Antibody Fv mutations against a tRNA ligase B5 domain

The target was the B5 domain of the phenylalanine--tRNA ligase beta subunit from Porphyromonas gingivalis.

Target sequence: LKPHLISLSFEKVNSVIGRTIEPEMVRSILNSLEIRISKEEDGVMTLEVPRYRTDVTRDVDVIEEIMRIYGYNQVEL

Starting Fv, with heavy (H:) and light (L:) chains each numbered sequentially: VH: QVQLVQSGAEVKKPGASVKVSCKASGYTFTDYIMNWVRQATGQGLEWMGWIHIGSGRTGYAQKFQGRVTMTRNTSISTAYMELSSLRSEDTAVYYCARDNHDYSGLALDYWGQGTTVTVSS VL: QSVLTQPPSVSAAPGQKVTISCSGSSSILKFFEFSWYQQLPGTAPKLLIYDDNKRPSGIPDRFSGSKSGTSATLGITGLQTGDEADYYCGTLDFSQGRSVVFGGGTKLTVL

This is the structural model for those sequences.
């Protein structure tokens, strides 16, 4: 089974969430979701999303997941 | 082929709750987000919230947080919206609308026929 | 929360052209595609334009859409009396999590 490919820029992540998130934190969050970054070029990630995640098919879906994990981590601090 | 059929009109008293259903057909129900949108007479569209059918995750407009619950029963392909503590301002037509994830942005491509909820004392 | 502002009404004669604007309040909206909905009297809204400028099957090409920055425009040429309806723009908003925002709606009268 081939994963779902999604393009997502760090700029869009930061702008939509409303704060600059360290790139390593974004990568760590994506890794925790089993989303692999197959390519990074000019601030744009190509993401491989597992097929079982039928709720994550567009870049805004990935941003929502990042936002959820990031917000949860901030509450725990 | 995609069709969303909603439950019938409701008349409620203030303080009661209403539960509107939306039966989906013609597509893989669990792959999509369902939105609920209401419209008071002579007014615009007001987004209430969404539910991802497969996961059951929801997001609600702040105005309705604490009063709205969106659920689904995947075995009968039906989404539900329940609004509690009703007031006269909740009198409106309530729509379910599917967000088509084949497109990049928001695209509510199929809408239910609407369910009129009247809240009167 | 982001706001989408539309003129409350527009009008033109049959055969003419109108545009309906949709002005977004927040810079975040440059990252999201707009959709447009037509609501004929007494009916549910219908998707008219998606992804800023694309038409679903069955929507004639006299309906068009465009986006510039945080604002969107719906264009309708060759106006017909059957186009008399309310028109809404819509897009995603993330100011309070993933959410949806609609414009206030524009009533089109064909005189």
């Amino acid at each position: 089974l081939k994963p779902h490919l999604i393009s997502l820029s760090f700029e869009k992540v930061n702008s939509v969430i409303g704060r600059t998130i360290e790139p390593e934190m974004v990568r760590s969050i994506l890794n925790s979701l089993e989303i692999r970054i197959s390519k990074e070029e000019d601030g744009v990630m190509t993401l491989e999303v597992p097929r079982y995640r039928t709720d994550v098919t567009r870049d805004v879906d990935v941003i929502e997941e990042i936002m959820r994990i990031y917000g949860y981590n901030q509450v725990e601090l | 082929q995609v069709q969303l059929v909603q439950s019938g009109a409701e008349v409620k008293k203030p303080g009661a709750s209403v539960k509107v259903s939306c039966k989906a057909s013609g597509y893989t129900f669990t792959d999509y987000i369902m939105n609920w949108v209401r419209q008071a007479t002579g007014q615009g569209l007001e987004w209430m919230g969404w539910i991802h059918i497969g996961s059951g995750r929801t997001g609600y407009a702040q105005k309705f947080q604490g009063r709205v619950t969106m659920t689904r029963n995947t075995s009968i392909s039906t989404a539900y919206m329940e609004l509690s503590s009703l007031r006269s301002e909740d009198t409106a037509v309530y729509y379910c609308a599917r967000d088509n994830h084949d497109y990049s942005g928001l695209a509510l491509d199929y809408w239910g026929q609407g369910t009129t909820v009247t809240v009167s004392s | 929360q982001s706001v989408l502002t539309q003129p409350p009404s527009v009008s033109a004669a049959p055969g003419q052209k109108v545009t309906i604007s949709c002005s977004g309040s927040s810079s975040i909206l440059k990252f999201f595609e707009f959709s447009w909905y037509q609501q004929l009297p007494g009916t549910a809204p219908k998707l008219l334009i998606y992804d800023d400028n694309k038409r679903p099957s069955g929507i004639p090409d006299r309906f068009s859409g465009s986006k510039s920055g945080t604002s969107a425009t719906l264009g309708i040429t060759g106006l017909q009396t059957g186009d008399e309806a309310d028109y809404y723009c819509g897009t995603l908003d993330f100011s309070q999590g993933r959410s949806v925002v609609f414009g206030g709606g524009t009533k089109l009268t064909v005189l």

All structures and binding outcomes here were predicted, with no affinity measurements behind them.

Candidate 1 changed H:His101 to Asp in CDR-H3, and predicted binding was unchanged. The histidine had only grazed target Thr57 and Arg58, whereas aspartate rested against both and hydrogen-bonded to Thr57. Elsewhere, L:Ile28 lost its packing with target Val16. The starting Fv remained the working design.

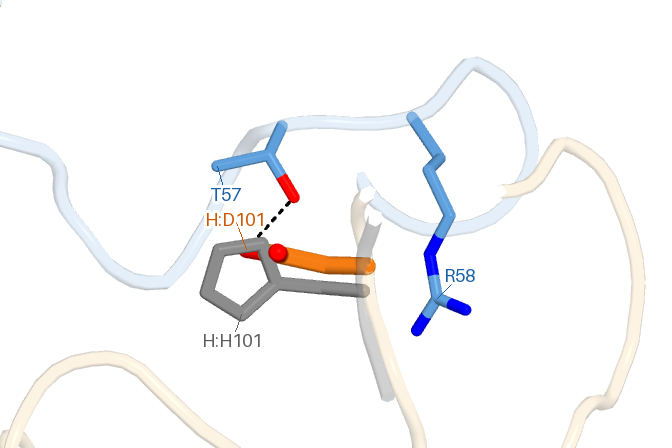
H:His101 to Asp near target Thr57 and Arg58, with the old side chain gray, the new one orange and target residues blue. Throughout, dashed lines are the polar contacts of just the one model drawn; a bond that most other predictions lack is treated as absent in the text.

Candidate 2 combined H:Asp31 to Lys, H:His101 to Gly and L:Phe94 to Ile, and came out behind in the prediction. In CDR-L3, the phenylalanine had covered target Val16, Val60, Glu64 and Met67; isoleucine gave up Met67 and reached Ile63 instead. The glycine made a backbone hydrogen bond to target Thr57, and H:31 stayed at the fringe of target Thr54. Poorer coverage of the hydrophobic patch was a possible cause, though no mutation was isolated.

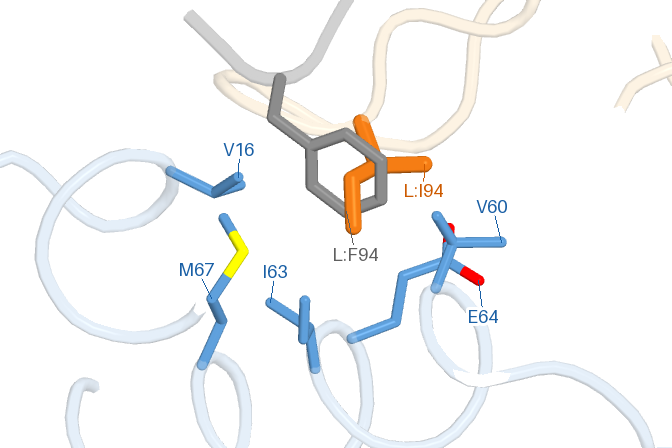
L:Phe94 to Ile with target Val16, Val60, Ile63, Glu64 and Met67.

Candidate 3 carried H:Arg57 to Asp, H:Tyr103 to Met and L:Phe32 to Tyr. It was expected to be a far weaker binder, and could not be placed reliably on the target. The CDR-H2 arginine had formed salt bridges with target Asp55 and Glu65, which an aspartate might repel. The other mutations could also have contributed, since H:Tyr103 had brushed target Arg58 and L:Phe32 had lain against target Val16 and Val60.

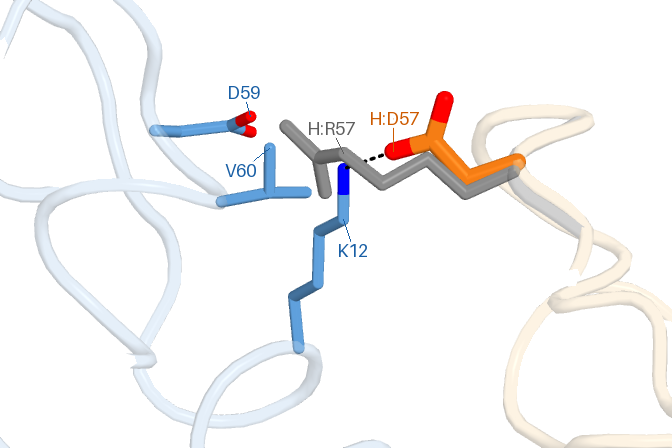
H:Arg57 to Asp, with the old binder overlaid on the new pose, near target Lys12, Asp59 and Val60.

Candidate 4, L:Ile28 to Met in CDR-L1, was computed to be neutral. Isoleucine had sat against target Val16, while methionine only skimmed it and Ser15. A new salt bridge between L:Lys30 and target Glu11 may have offset the looser fit.

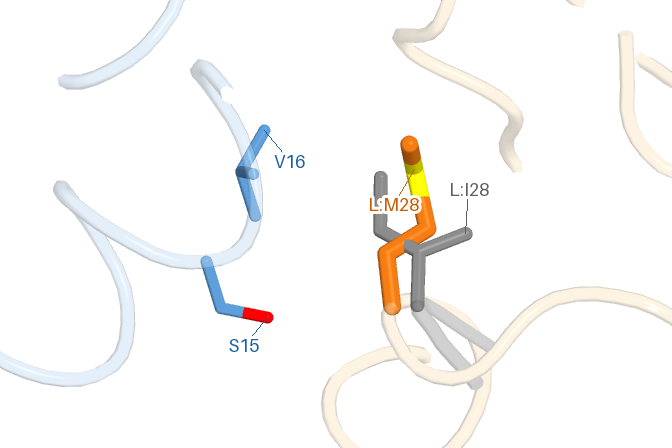
L:Ile28 to Met beside target Ser15 and Val16.

Candidate 5, L:Arg98 to Leu in CDR-L3, was predicted to impair binding. Leucine contacted target Val60 and Glu64 and removed a like charge near target Arg58, but it could not replace the arginine's salt bridges to target Asp61 and Glu64. Pairing with those acids appeared to matter more than relieving the repulsion.

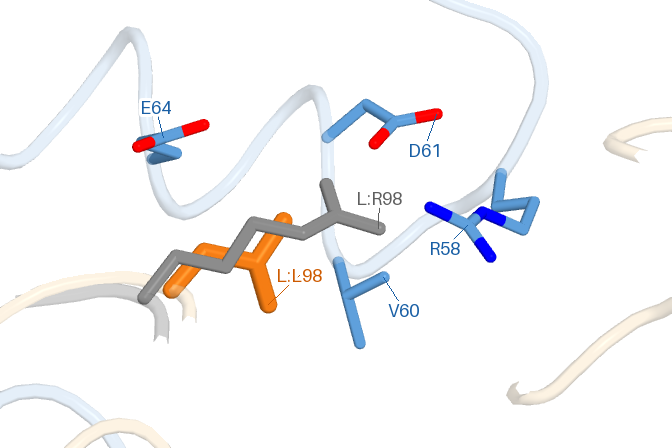
L:Arg98 to Leu among target Arg58, Val60, Asp61 and Glu64.

Candidate 6 changed H:Trp50 to Asn in CDR-H2. Predicted binding was improved, and this became the working design. Tryptophan had leaned on target Glu64, whereas asparagine made no lasting contact. H:His52 traded its packing against target Asp55 for a hydrogen bond to Glu64, and hydrogen bonds formed from H:Asp31 to target Thr54 and, through backbone, between H:His101 and target Thr57. Removing the bulky ring may have let these polar groups settle closer.

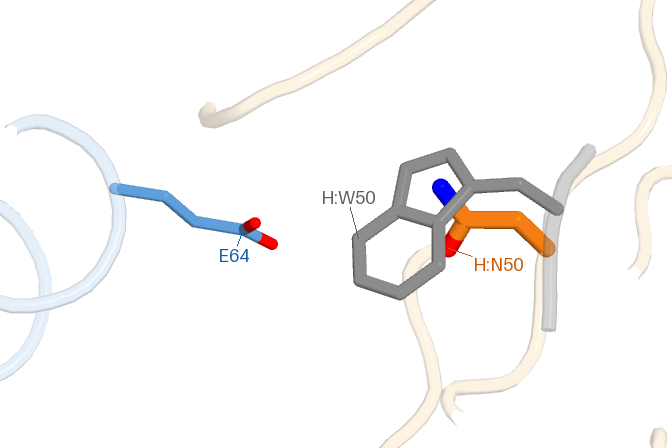
H:Trp50 to Asn near target Glu64.

Candidate 7, H:Leu106 to Thr in CDR-H3, came out slightly ahead in the prediction and was kept. Leucine had made no stable contact, and threonine only just reached target Arg58, so the contacts did little to explain the small gain.

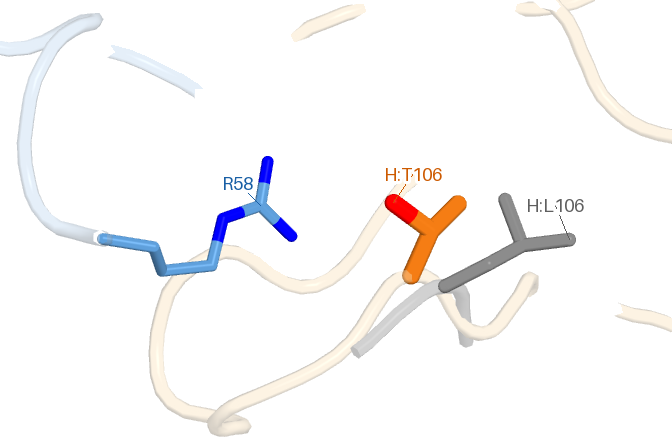
H:Leu106 to Thr near target Arg58.

Candidate 8 changed L:Phe32 to Leu in CDR-L1, leaving predicted binding unchanged. The smaller side chain had only glancing contact with target Val16 and Val60, where the ring had been seated. A backbone hydrogen bond appeared between H:Asn100 and target Arg58, perhaps compensating. Phenylalanine was retained.

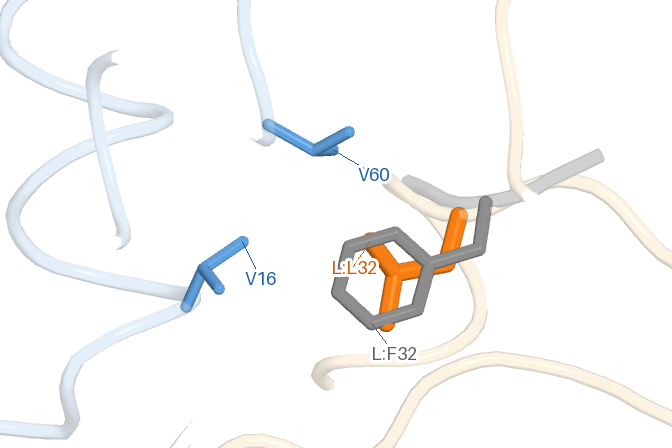
L:Phe32 to Leu beside target Val16 and Val60.

Candidate 9 paired H:Ser55 to Lys with L:Phe32 to Leu and came out level in the prediction. The CDR-H2 serine had scarcely reached target Asp55; the longer lysine lay against it and hydrogen-bonded to the backbone of target Tyr52. Leucine again fitted loosely against the target valines. Neither mutation was kept.

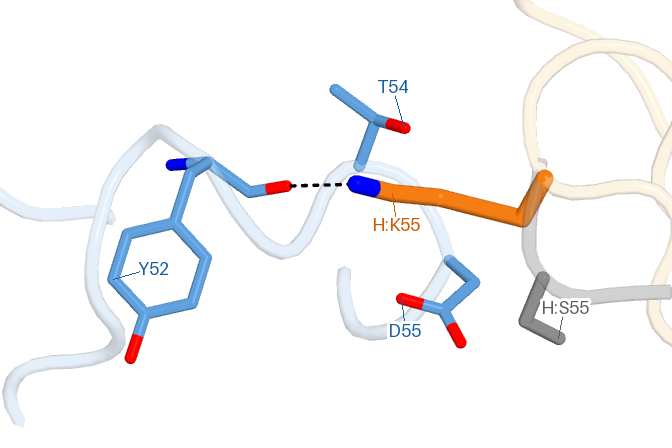
H:Ser55 to Lys with target Tyr52, Thr54 and Asp55.

Candidate 10, H:Ser55 to Lys alone, was also computed to be neutral and was set aside. Lysine made the same contacts as before. In both candidates, H:His52 exchanged a hydrogen bond to target Asp55 for one to the backbone of Thr54, while H:Asp31 lost its packing with that threonine. The lysine seemed to redistribute contacts without a net benefit.

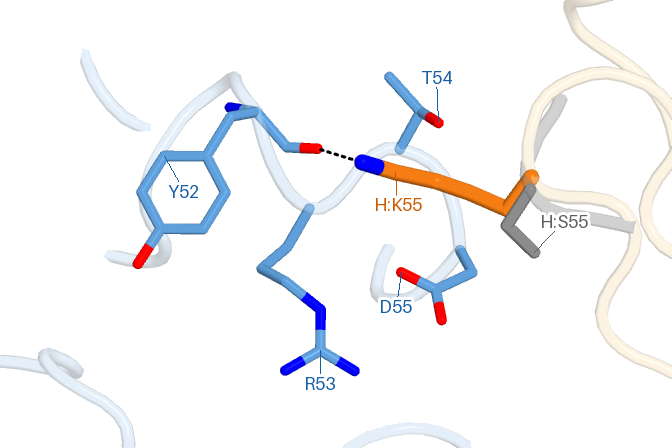
H:Ser55 to Lys, with the old binder overlaid on the new pose, beside target Tyr52, Arg53, Thr54 and Asp55.

Candidate 11 combined H:Asn50 to Arg, H:Ser55 to Lys and H:Asp102 to Glu. The set was computed to be favorable and became the working design. Arginine formed a salt bridge with target Glu64, which asparagine had not engaged. Lysine repeated its contacts with target Tyr52 and Asp55, and H:102 in CDR-H3 had no persistent contact in either form. Since the lysine alone had been neutral, the new charge pair was a plausible explanation, but it was not tested separately.

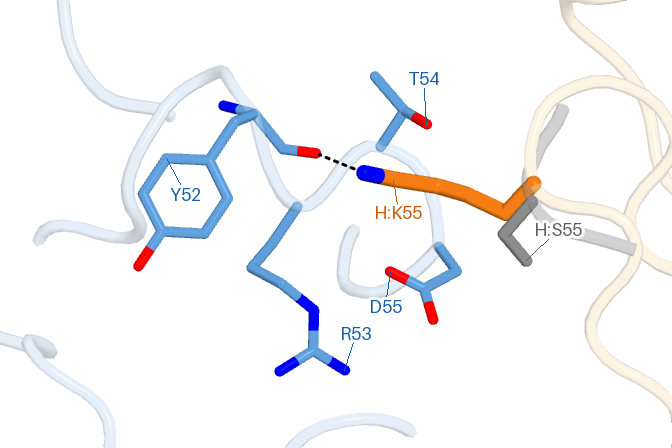
H:Ser55 to Lys near target Tyr52, Arg53, Thr54 and Asp55, with the old binder superimposed on the new pose.

Candidate 12 carried H:His101 to Asn, L:Phe31 to His and L:Arg98 to Asn, and predicted binding was reduced. L:Asn98 offered only a hydrogen bond to target Asp61 in place of the arginine's salt bridges, and H:Arg50 lost its bridge to target Glu64, although H:Arg57 gained one. L:His31 gave up target Glu11, reached Val16 and hydrogen-bonded to Ser15, while H:101 remained marginal. Weaker pairing with the acids would fit candidate 5, though the effects could not be separated.

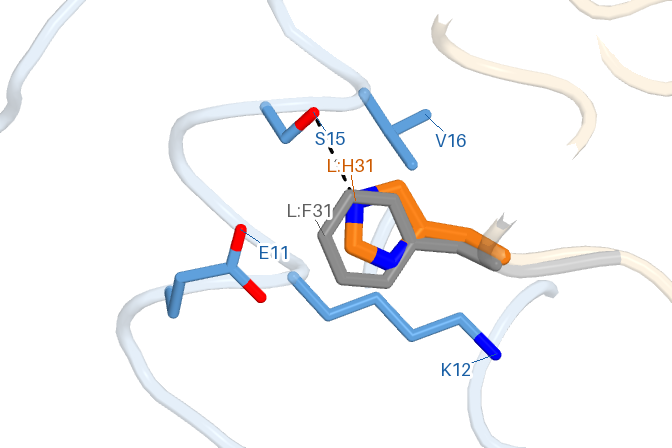
L:Phe31 to His with target Glu11, Lys12, Ser15 and Val16.

Candidate 13, H:Gly105 to Ala with L:Arg98 to Leu, was expected to be a weaker binder. Alanine preserved the CDR-H3 backbone hydrogen bond to target Arg58. Leucine again replaced the salt bridges to target Asp61 and Glu64 with nonpolar contact, the likely cost given its earlier result alone.

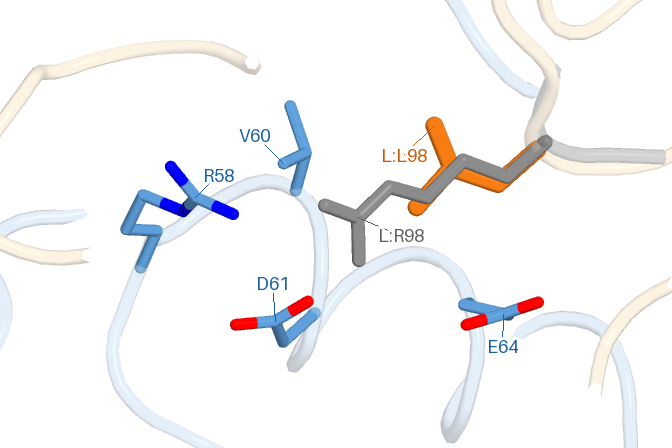
L:Arg98 to Leu with target Arg58, Val60, Asp61 and Glu64.

Candidate 14 changed H:Tyr32 to His in CDR-H1, and predicted binding was unchanged. Neither side chain held a contact with the target. H:His101 engaged target Thr57 more closely and L:Arg98 reached target Val60, but the working design stayed as it was.

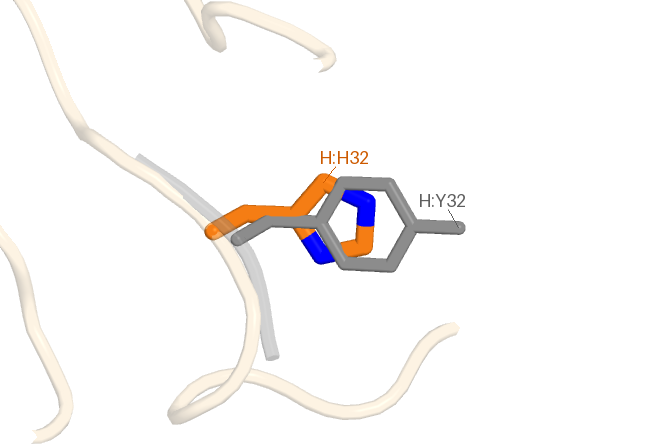
H:Tyr32 to His, with no target residue near enough to draw.

Candidate 15 combined H:Ile33 to Gly, H:His52 to Asn and H:His101 to Gly, which together were predicted to impair binding. Asparagine stayed against target Asp55 but lost the histidine's packing and backbone hydrogen bond at target Thr54. H:Lys55 also lost its bond to target Tyr52, and H:Arg57 its salt bridge to target Asp55. H:Gly33 dropped a faint contact with target Arg58, and H:Gly101 gained a backbone bond to target Thr57. The pattern suggested a disturbed CDR-H2, without singling out one mutation.

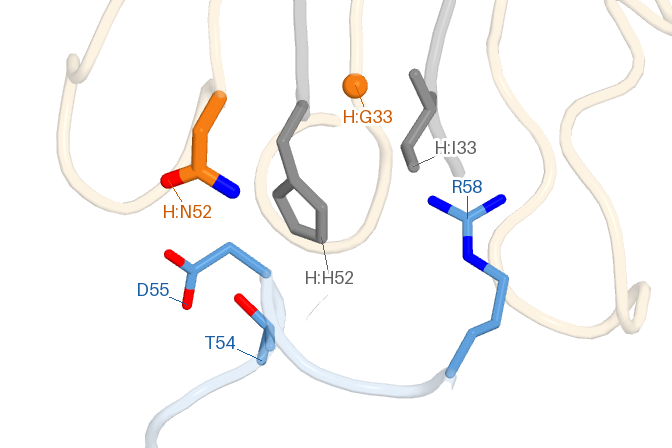
H:His52 to Asn and H:Ile33 to Gly near target Thr54, Asp55 and Arg58.

Candidate 16 paired H:Tyr32 to His with H:Ile33 to Gly. It came out ahead in the prediction and became the working design. Neither new residue held a contact with the target, but H:Lys55 now lay against target Arg53, and H:His101 gained contact with target Asp55 and a backbone hydrogen bond to Thr57. Because H:His32 alone had been neutral, removing the branched isoleucine seemed to make the difference, perhaps by giving neighboring loops room. The same glycine had been part of candidate 15, so any benefit could evidently be outweighed or depend on its neighbors.

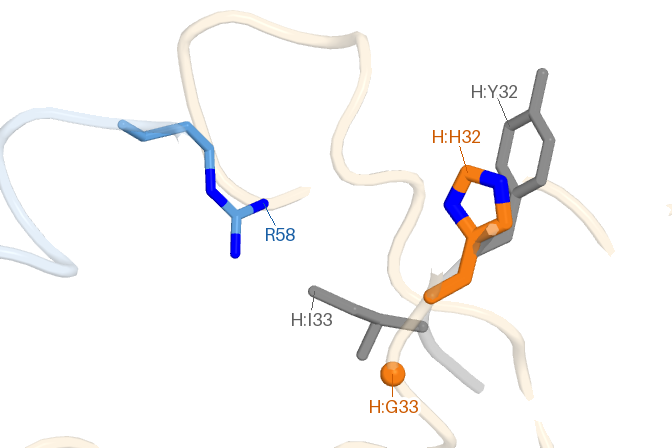
H:Ile33 to Gly and H:Tyr32 to His with target Arg58.

Candidate 17 carried H:Lys55 to Glu, H:Gly105 to Trp and L:Phe94 to Arg. Predicted binding was greatly reduced, and no dependable bound arrangement emerged. The old contacts suggested several possible problems: an acid beside target Asp55, a large ring where glycine had bonded to target Arg58, and a charge against target Val16, Val60 and Met67. None of these mutations was kept.

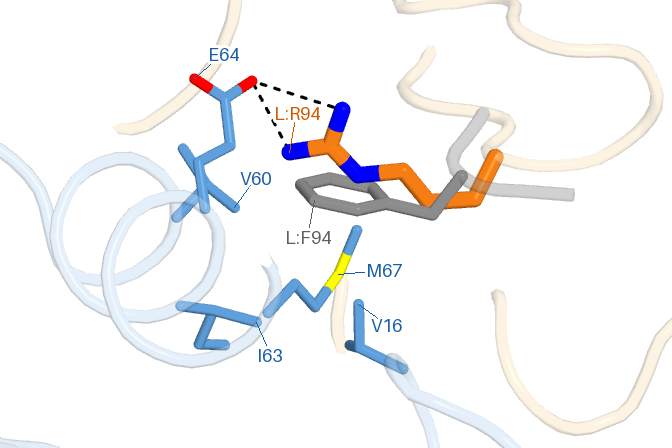
L:Phe94 to Arg with target Val16, Val60, Ile63, Glu64 and Met67.

Candidate 16 was the best design overall, with a confidently modelled interface, and was expected to be a far stronger binder than the starting Fv. It carried H:Tyr32 to His, H:Ile33 to Gly, H:Trp50 to Arg, H:Ser55 to Lys, H:Asp102 to Glu and H:Leu106 to Thr, with the light chain unaltered.

Final sequence: VH: QVQLVQSGAEVKKPGASVKVSCKASGYTFTDHGMNWVRQATGQGLEWMGRIHIGKGRTGYAQKFQGRVTMTRNTSISTAYMELSSLRSEDTAVYYCARDNHEYSGTALDYWGQGTTVTVSS VL: QSVLTQPPSVSAAPGQKVTISCSGSSSILKFFEFSWYQQLPGTAPKLLIYDDNKRPSGIPDRFSGSKSGTSATLGITGLQTGDEADYYCGTLDFSQGRSVVFGGGTKLTVL

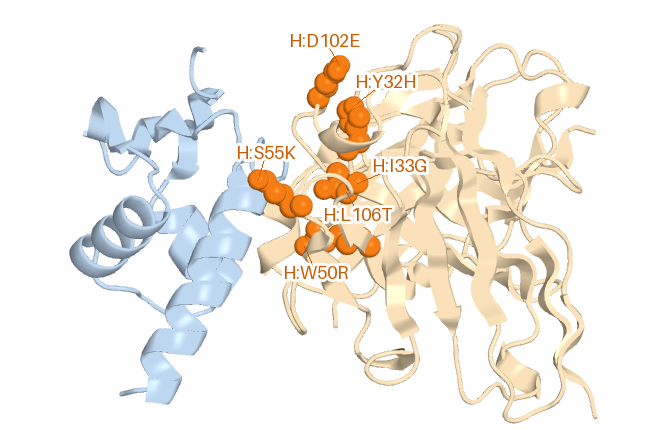
The final complex, with the target pale blue, the binder pale orange and side chains that differ from the start as orange spheres.

The predictions favored long, positive side chains facing the target's acids: H:Arg50 at Glu64, H:Arg57 at Asp55 and Glu65, and L:Arg98 at Asp61 and Glu64. Along the target loop from Tyr52 to Arg58, they favored hydrogen bonding by H:His52, H:Lys55 and H:His101, with H:Asp99 and the H:Gly105 backbone holding Arg58 and glycine at H:33 apparently leaving room. Nonpolar L:Phe31, L:Phe32, L:Leu92 and L:Phe94 covered the helical surface around target Val16, Val60 and Met67, and leucine was tolerated at L:32. The clearest thing to avoid was removing the charge at L:98. On the evidence of combined mutations only, the predictions also argued against acids at H:55 or H:57, a bulky residue at H:105, and replacing H:His52 or L:Phe94.